The target is a cupin type-1 domain-containing protein from Saitozyma: MTGPVPYPHPLLSAEEIEAALVERKHPINSFASRTETCMSDMVGMRGFGVHFVRLKPGDESTQIHYHLQNSEWIYILRGTANLQLLDCTTTPPGPGVDTFTSLSPDAIEHVPVKQGDFVGFQAGPMAGRYAHSMKAGIEGLEYLMGGDRGEVDVCCYPT

The starting design is an 85-residue minibinder: MSEVLRQIAELFKELEEENPEKAEKTIRYVVELLKKGHIVLVEFEDEEGKVAYEIEYFLKRVPEGLVVVLKLYKNGEFVGEDEIN

Predicted starting complex, target first:
Amino acid sequence: MTGPVPYPHPLLSAEEIEAALVERKHPINSFASRTETCMSDMVGMRGFGVHFVRLKPGDESTQIHYHLQNSEWIYILRGTANLQLLDCTTTPPGPGVDTFTSLSPDAIEHVPVKQGDFVGFQAGPMAGRYAHSMKAGIEGLEYLMGGDRGEVDVCCYPT
Amino acid sequence: MSEVLRQIAELFKELEEENPEKAEKTIRYVVELLKKGHIVLVEFEDEEGKVAYEIEYFLKRVPEGLVVVLKLYKNGEFVGEDEIN
């Protein structure tokens, strides 16, 4: 047996997805922990990604961020969350002393999201208008997350 | 040249090699965002797999005044933190 399988079977059953889930912690935000798998990788897709993601109640999905190259979408499968949005086009420029510029808690917009909701983030120079993350509600959260997988991406963390 | 600056220079060179058409624009964005106080993660895929650089740019108070500091992680591993004067 040598070399990769060039065209894996296209179907992932719900059971295969569940068995493939692993917990991952965000490298920047210690409160961001999620259980996920990249389903698109498992079936050999390239050019974009699709992940199944599960958050425990109260966990954060990421650090607030935006992308310059890779657009991102989210579709809520179960539960509720607080979608956190920050307009980085109005955030004061310039680095802080001994750290990055502090994030004001009052600068974050909080939007409830629920099962069946869709959220889309167009990459590019205007992406900083809606830097984002989510905090799972009391029942936790399950969602699909996907987007472009270009050759290069720049991910920006205003905080 | 500091080790952090050397590795950032290698990042920019790798961007030019992997995506020459967009490298100059991407590099300009990285520098602009760092100067705005953003933490910047640059990701791309080379022949060996996925590569990710995380860069921080901030000011540090020293007895002589203020200096610029660059802090760098590569693939999640801390590389260093160097003062630029």

The site centres on a target strand running from Val152 to Tyr157. The binder lays its first strand alongside it, with Ile39, Leu41 and Glu43 making backbone hydrogen bonds to target Tyr157, Cys155 and Asp153. The binder's two helices cover target Val152, Val154 and Cys156 and reach a loop carrying Leu68 and Gln69, while its second strand meets another target loop, from Pro95 to Thr99.

All structures and changes in binding here come from computation, not experiment. Each step edits the parent sequence, meaning the best design so far, and is judged against it.

Step 1, L59A, is predicted to impair binding severely. Leu59, in the binder's second strand, rests against target Pro95 and Val97 and makes backbone hydrogen bonds to that loop. With alanine, the binder cannot be placed reliably. Alanine can form the same backbone bonds, so the missing hydrophobic bulk is the likelier cause.

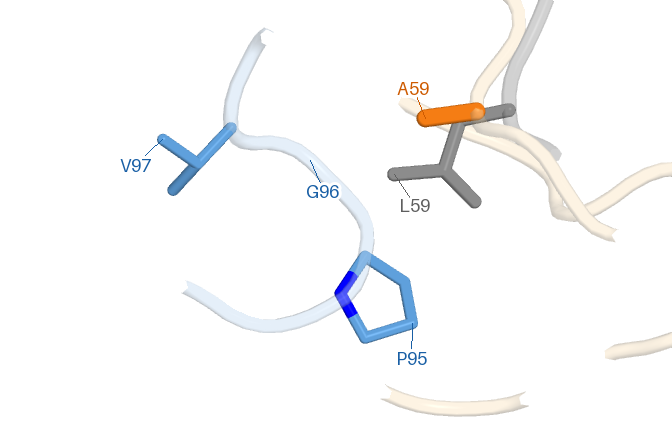
L59A beside target Pro95, Gly96 and Val97, with the old side chain in gray, the new one in orange and target residues in blue. Dashes in these pictures mark polar contacts in a single prediction; some don't hold up in repeat predictions, and the text doesn't count them.

With T26Y in step 2, predicted binding is greatly reduced. Thr26, in the binder's second helix, hydrogen-bonds to target Gln69, whereas the tyrosine variant has no well-defined docking position. Both side chains carry a hydroxyl, but tyrosine holds it at the end of a large ring that probably does not fit here.

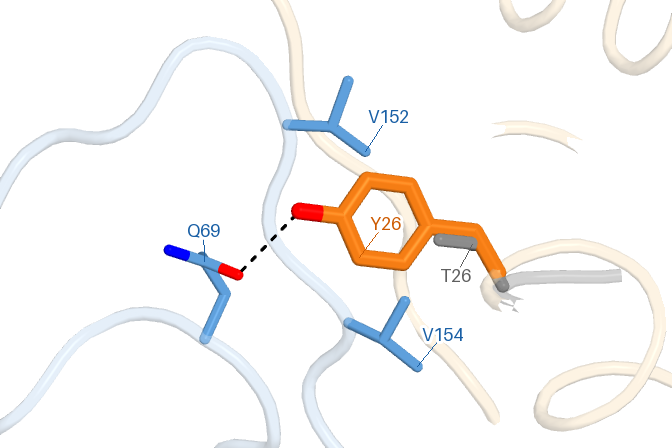
T26Y with target Gln69, Val152 and Val154.

Step 3 combines K35R+I39V and is predicted to diminish binding. Binder Lys35, in the second helix, only grazes target Gly94 and Pro95, while binder Ile39 both pairs with and leans against target Tyr157. Although the edits keep the charge at one position and the branched shape at the other, the complex becomes uncertain, and neither can be blamed alone.

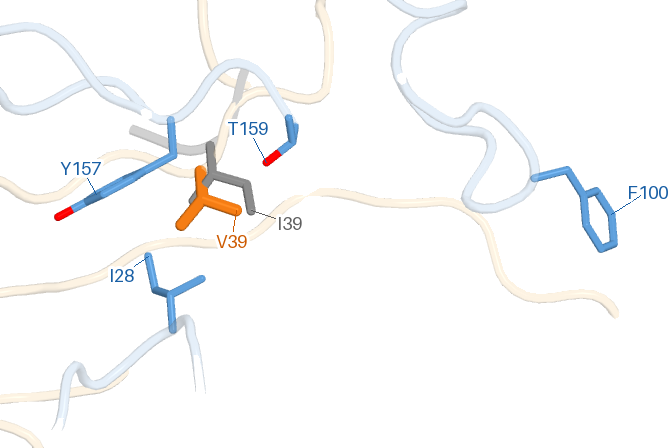
I39V with target Ile28, Phe100, Tyr157 and Thr159.

In step 4, V42W, the modelled interface deteriorates sharply. Val42, in the binder's first strand, makes only light contact with target Val152, Asp153 and Val154, and tryptophan leaves no dependable binding geometry. Light contact need not mean spare room: the large ring may crowd the paired strands or the binder's own core.

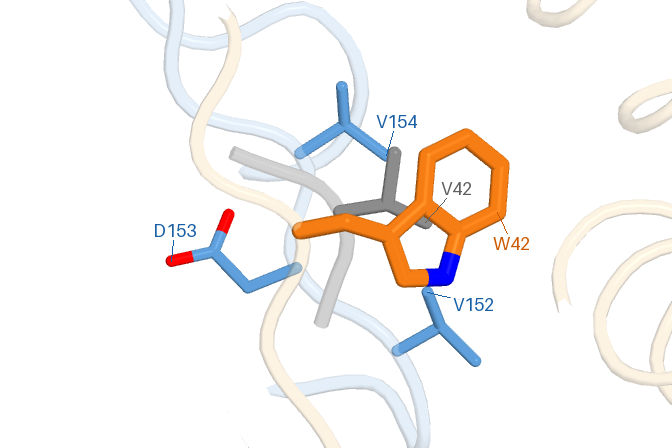
V42W with target Val152, Asp153 and Val154.

V40P, step 5, brings a large drop in predicted binding. Binder Val40 lies near target Val154 and Cys155, between two residues that hold the strands together, and the variant finds no convincing placement. Proline lacks a backbone amide hydrogen and restricts the chain's shape, so it probably distorts the strand.

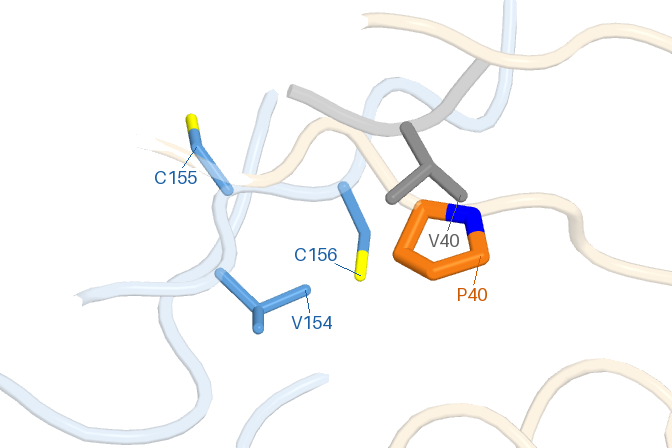
V40P with target Val154, Cys155 and Cys156.

Step 6 is L15I, and predicted binding is reduced. Leu15, in the binder's first helix, sits against target Val152; with isoleucine, the arrangement of the complex is unclear. The two are the same size, but isoleucine branches closer to the backbone, which may suit both the helix and this contact less well.

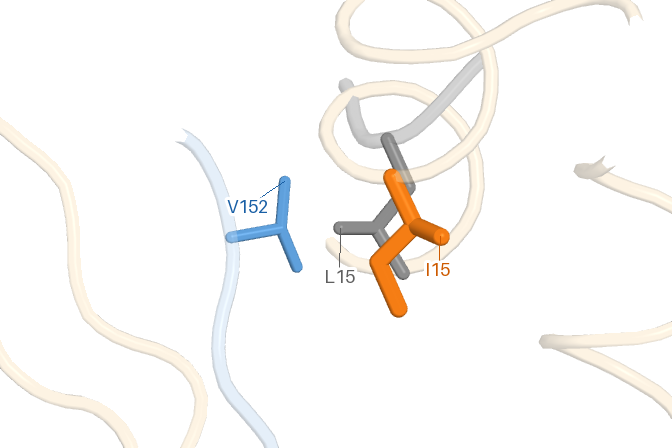
L15I near target Val152, with the variant laid onto the earlier design's pose.

Step 7, E18R+K25R, is predicted to improve binding. In the binder's first helix, Glu18 only brushes target Glu151, while Arg18 settles against target Val152. Binder position 25, in the second helix, has no steady contact before or after. Replacing a negative charge near an acidic residue plausibly helps, though the edits are not tested separately here. Some contacts elsewhere, with target Ile28, Val154 and Cys156, drop away. Both edits enter the parent sequence.

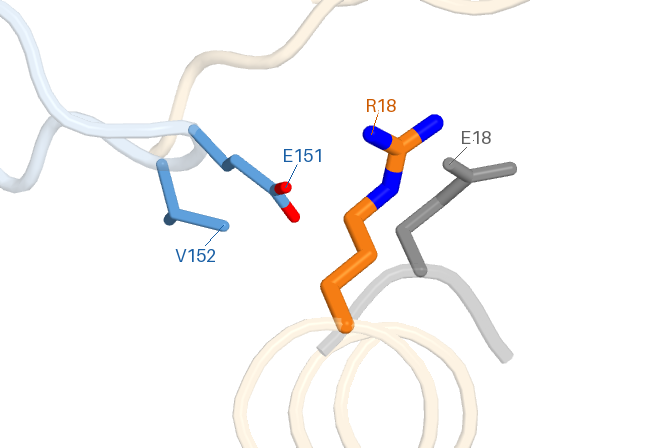
E18R with target Glu151 and Val152.

I39F+R61Y, in step 8, is predicted to diminish binding greatly. In the parent sequence, Ile39 lies against target Tyr157, and Arg61 in the second strand against target Val97. With aromatic rings at both positions, the binder has no trustworthy placement. Crowding is possible, but either edit could be responsible.

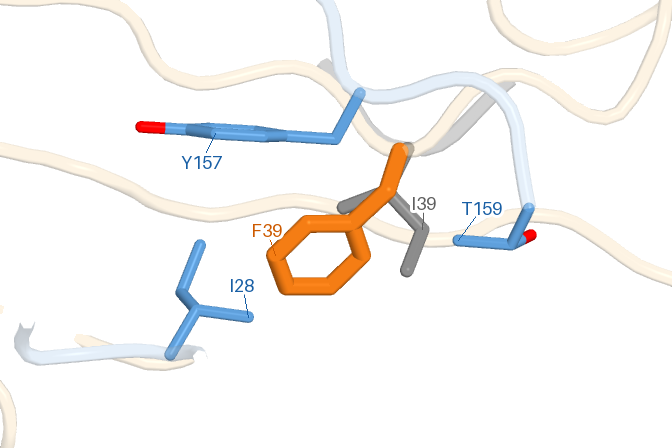
I39F with target Ile28, Tyr157 and Thr159.

Step 9 makes T26V, and the modelled interface deteriorates badly. Valine has nearly threonine's shape, with a methyl replacing the hydroxyl. In this background both only skim target Gln69 and Val154. Elsewhere, binder Leu33 gains contacts with target Leu68 and Cys156, and binder Leu59 loses its backbone bond to target Gly96. These shifts do not readily explain so large an effect, but together with T26Y the result suggests that position 26 needs to be both small and polar.

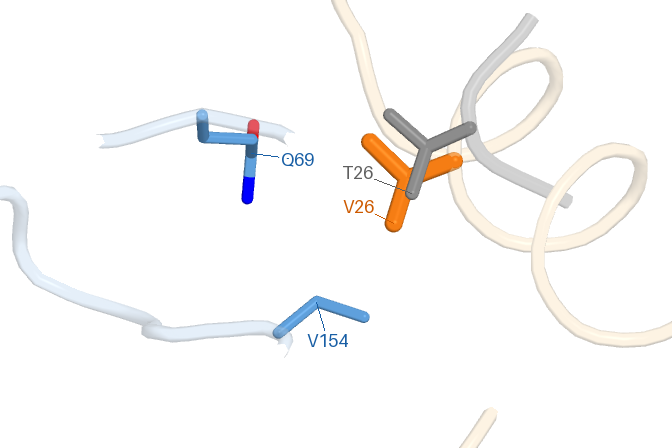
T26V with target Gln69 and Val154.

For I39Y+R61P, step 10, predicted binding is far lower. Binder Tyr39 keeps the contacts with target Tyr157 and also reaches target Ile28, but binder Pro61 gives up the contact with target Val97. Nearby, binder Leu59 loses its backbone bonds to target Gly96 and Asp98, and binder Phe58 leaves target Thr99. The pattern suggests that proline disrupts the second strand, without clearing the tyrosine.

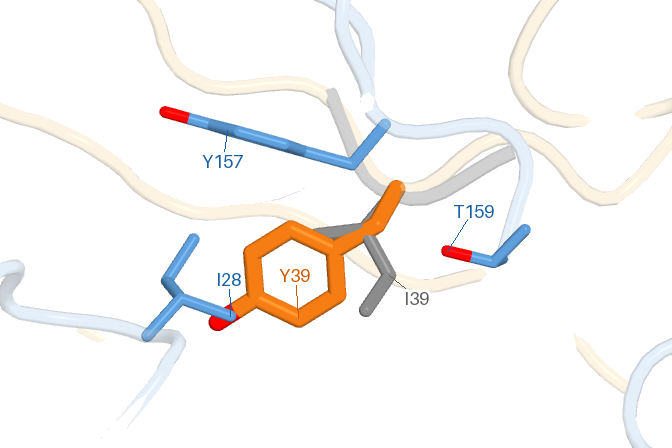
I39Y with target Ile28, Tyr157 and Thr159.

Step 11, R18E+Y29R, is predicted to impair binding heavily. Binder Arg18 contacts target Val152, and Tyr29 in the binder's second helix covers target Leu68; after the edits, the docking is unresolved. One edit returns a negative charge near target Glu151, and the other trades an aromatic ring for a charge beside a hydrophobic residue. Both may contribute.

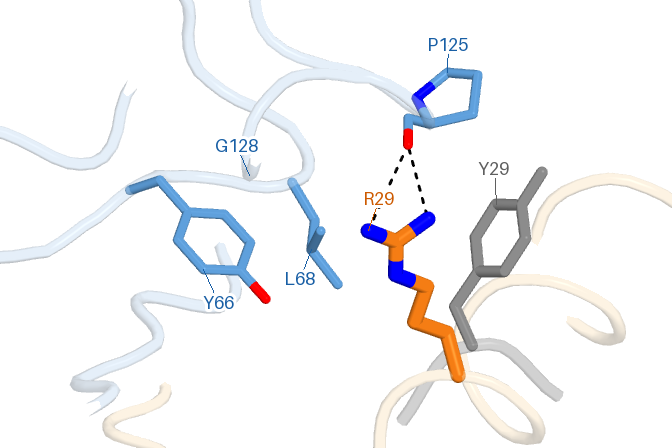
Y29R with target Tyr66, Leu68, Pro125 and Gly128.

With E56H in step 12, the modelled interface improves. Glu56, in the binder's second strand, hardly reaches target Thr99, and histidine has no lasting target contact, so the benefit appears indirect. Binder Glu45 gains a backbone hydrogen bond to target Glu151, extending the strand pairing. Binder Leu33 also regains target Cys156, while binder Phe58 loses target Thr99. His56 is carried forward.

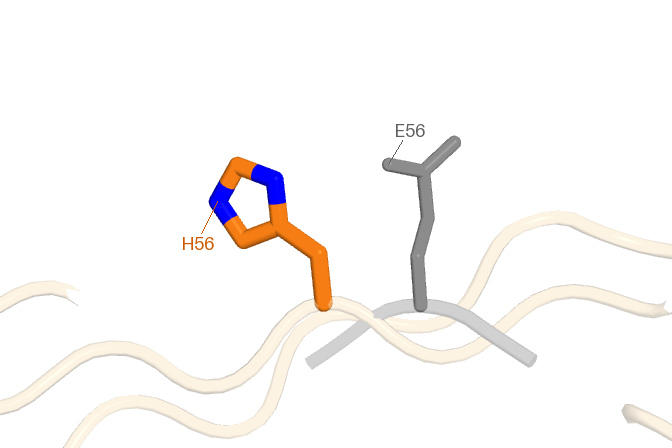
E56H with the old binder laid onto the new pose and no target residue close enough to draw.

Step 13 pairs L15Y+R61E, and predicted binding is reduced. Binder Tyr15 meets target Glu151 and Val152 just as leucine does, while binder position 61 goes from a faint contact with target Val97 to no steady one. These small differences neither explain the decline nor show which edit causes it.

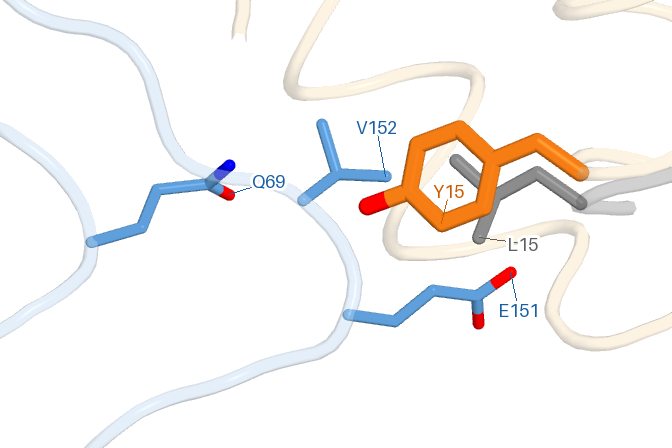
L15Y with target Gln69, Glu151 and Val152.

E45R, step 14, is predicted to boost binding. This position in the binder's first strand keeps its backbone bond to target Glu151, and the arginine now lies along target Arg149 and Glu151. That brings two positive charges close together, but the added contact, and perhaps the removal of an acid near Glu151, seems to outweigh the cost. Arg45 joins the parent sequence.

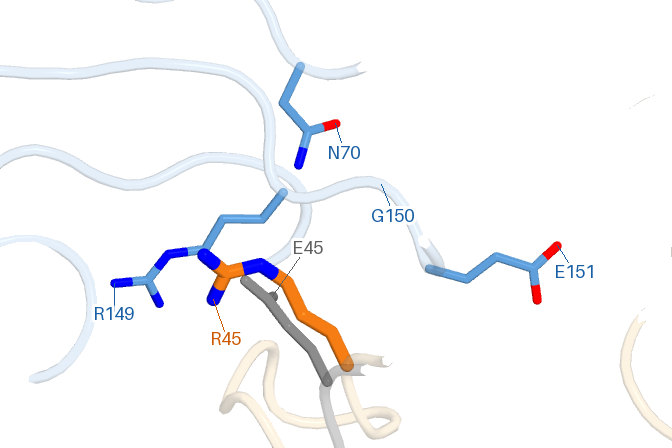
E45R with target Asn70, Arg149, Gly150 and Glu151.

After F44L in step 15, predicted binding is essentially unchanged. Leucine maintains this first-strand contact with target Val152, although binder Leu66 loses touch with target Pro95. A hydrophobic side chain without a ring appears sufficient, but with no gain the parent sequence keeps Phe44.

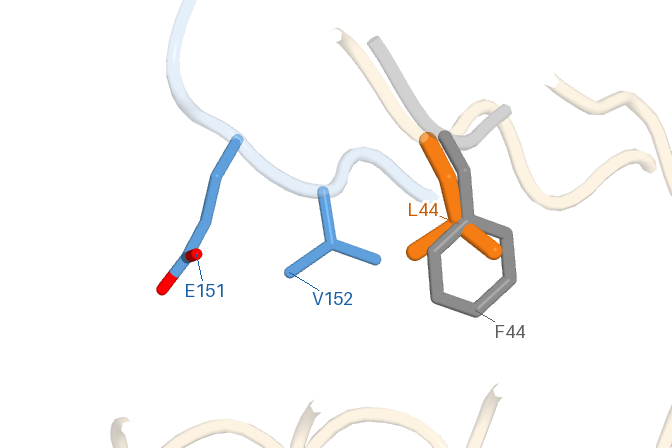
F44L with target Glu151 and Val152.

Step 16, K22Q, leaves predicted binding about level. In the binder's second helix, lysine and glutamine both rest against target Val152, suggesting that the charge is dispensable. Binder Arg61 gains a salt bridge to target Asp98, while binder Leu66 again loses target Pro95. The edit is not kept.

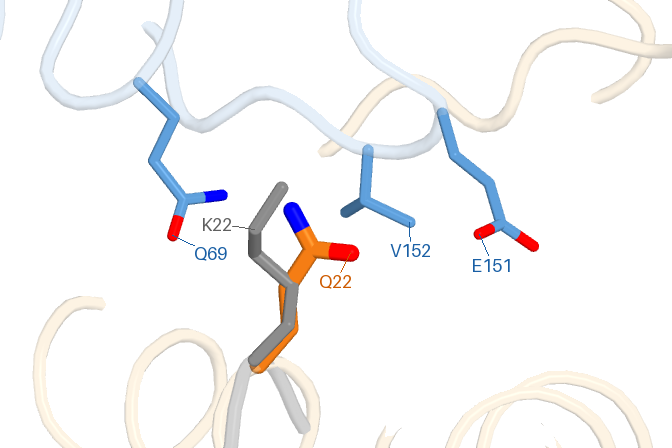
K22Q with target Gln69, Glu151 and Val152.

Step 17 is L33G, and predicted binding is improved. Leu33, in the binder's second helix, presses against target Leu68 and Cys156, whereas glycine retains only a slight contact with Cys156. In exchange, binder Lys36 hydrogen-bonds to the backbone of target Cys88, and His38 in the adjoining binder loop both nestles against and hydrogen-bonds to target Tyr66. Removing the side chain may let these neighbours sit better, despite glycine's usual cost in a helix. Gly33 is carried forward.

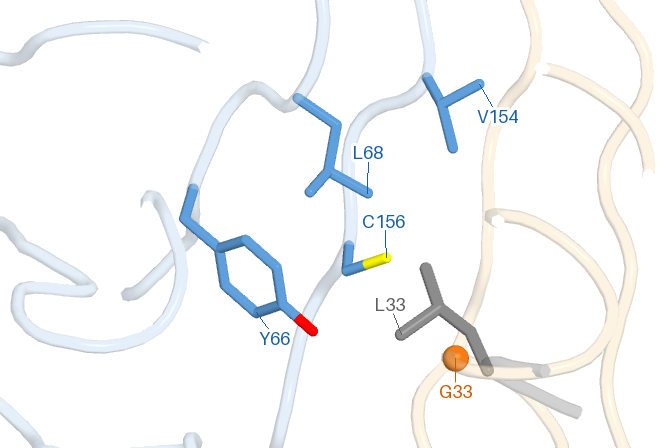
L33G with target Tyr66, Leu68, Val154 and Cys156.

With R61E alone in step 18, predicted binding stays about the same. Either side chain lies against target Phe100, so charge seems to matter little here, and the parent sequence keeps Arg61. This points to L15Y as the likelier problem in step 13, although the background has since changed.

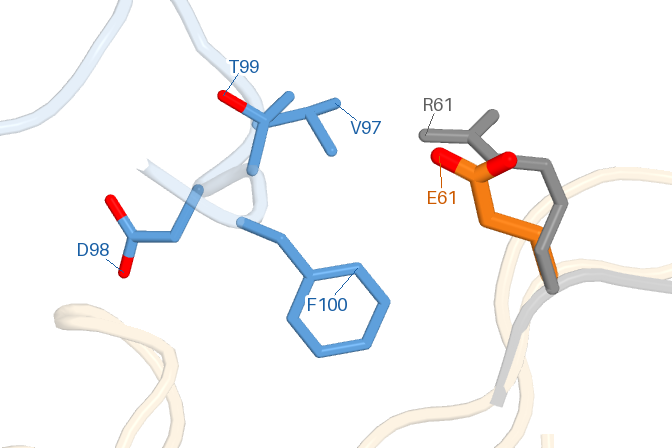
R61E with target Val97, Asp98, Thr99 and Phe100.

The best design overall comes from step 17 and carries E18R+K25R+L33G+E45R+E56H. Its interface is modelled with confidence, and it is predicted to bind far better than the start: MSEVLRQIAELFKELEERNPEKAERTIRYVVEGLKKGHIVLVEFRDEEGKVAYEIHYFLKRVPEGLVVVLKLYKNGEFVGEDEIN

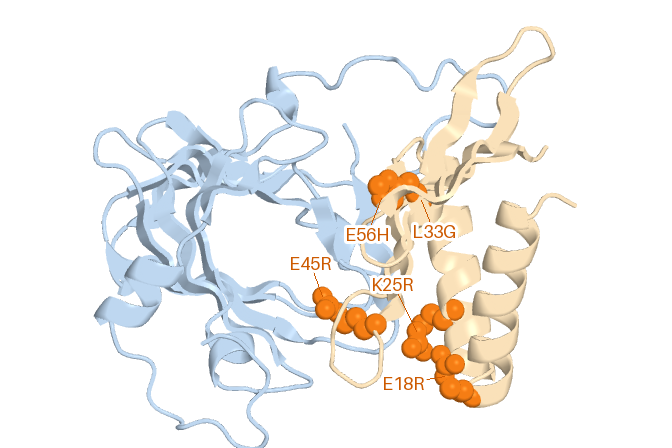
The whole final complex, with the target in pale blue, the binder in pale orange and side chains that differ from the start as orange spheres.

For this target, the predictions favor a binder built around an undistorted strand, with positions 39, 41, 43 and 45 making backbone bonds to target Tyr157, Cys155, Asp153 and Glu151. Along that strand they favor valine at 40 and 42, phenylalanine or leucine at 44, and arginine over glutamate at 45. Isoleucine is the safest choice at 39, though its replacements appear only in paired edits.

On the binder's helices, they favor leucine at 15 and lysine or glutamine at 22 against target Val152, small polar threonine at 26 by target Gln69, and glycine over leucine at 33, with nearby His38 engaging target Tyr66. Paired edits also support arginine at 18, which forms a salt bridge to target Glu151 in the final model, arginine at 25, which hydrogen-bonds to target Gln69 there, and tyrosine at 29 over target Leu68. In the second strand, leucine is preferred to alanine at 59 and histidine to glutamate at 56, while 61 accepts either charge.

The predictions argue against proline in either strand, large rings at binder positions 26 and 42, and probably acidic side chains facing target Glu151. They also urge care with conservative-looking edits at 15 and 26, where matching the size of the side chain is not enough.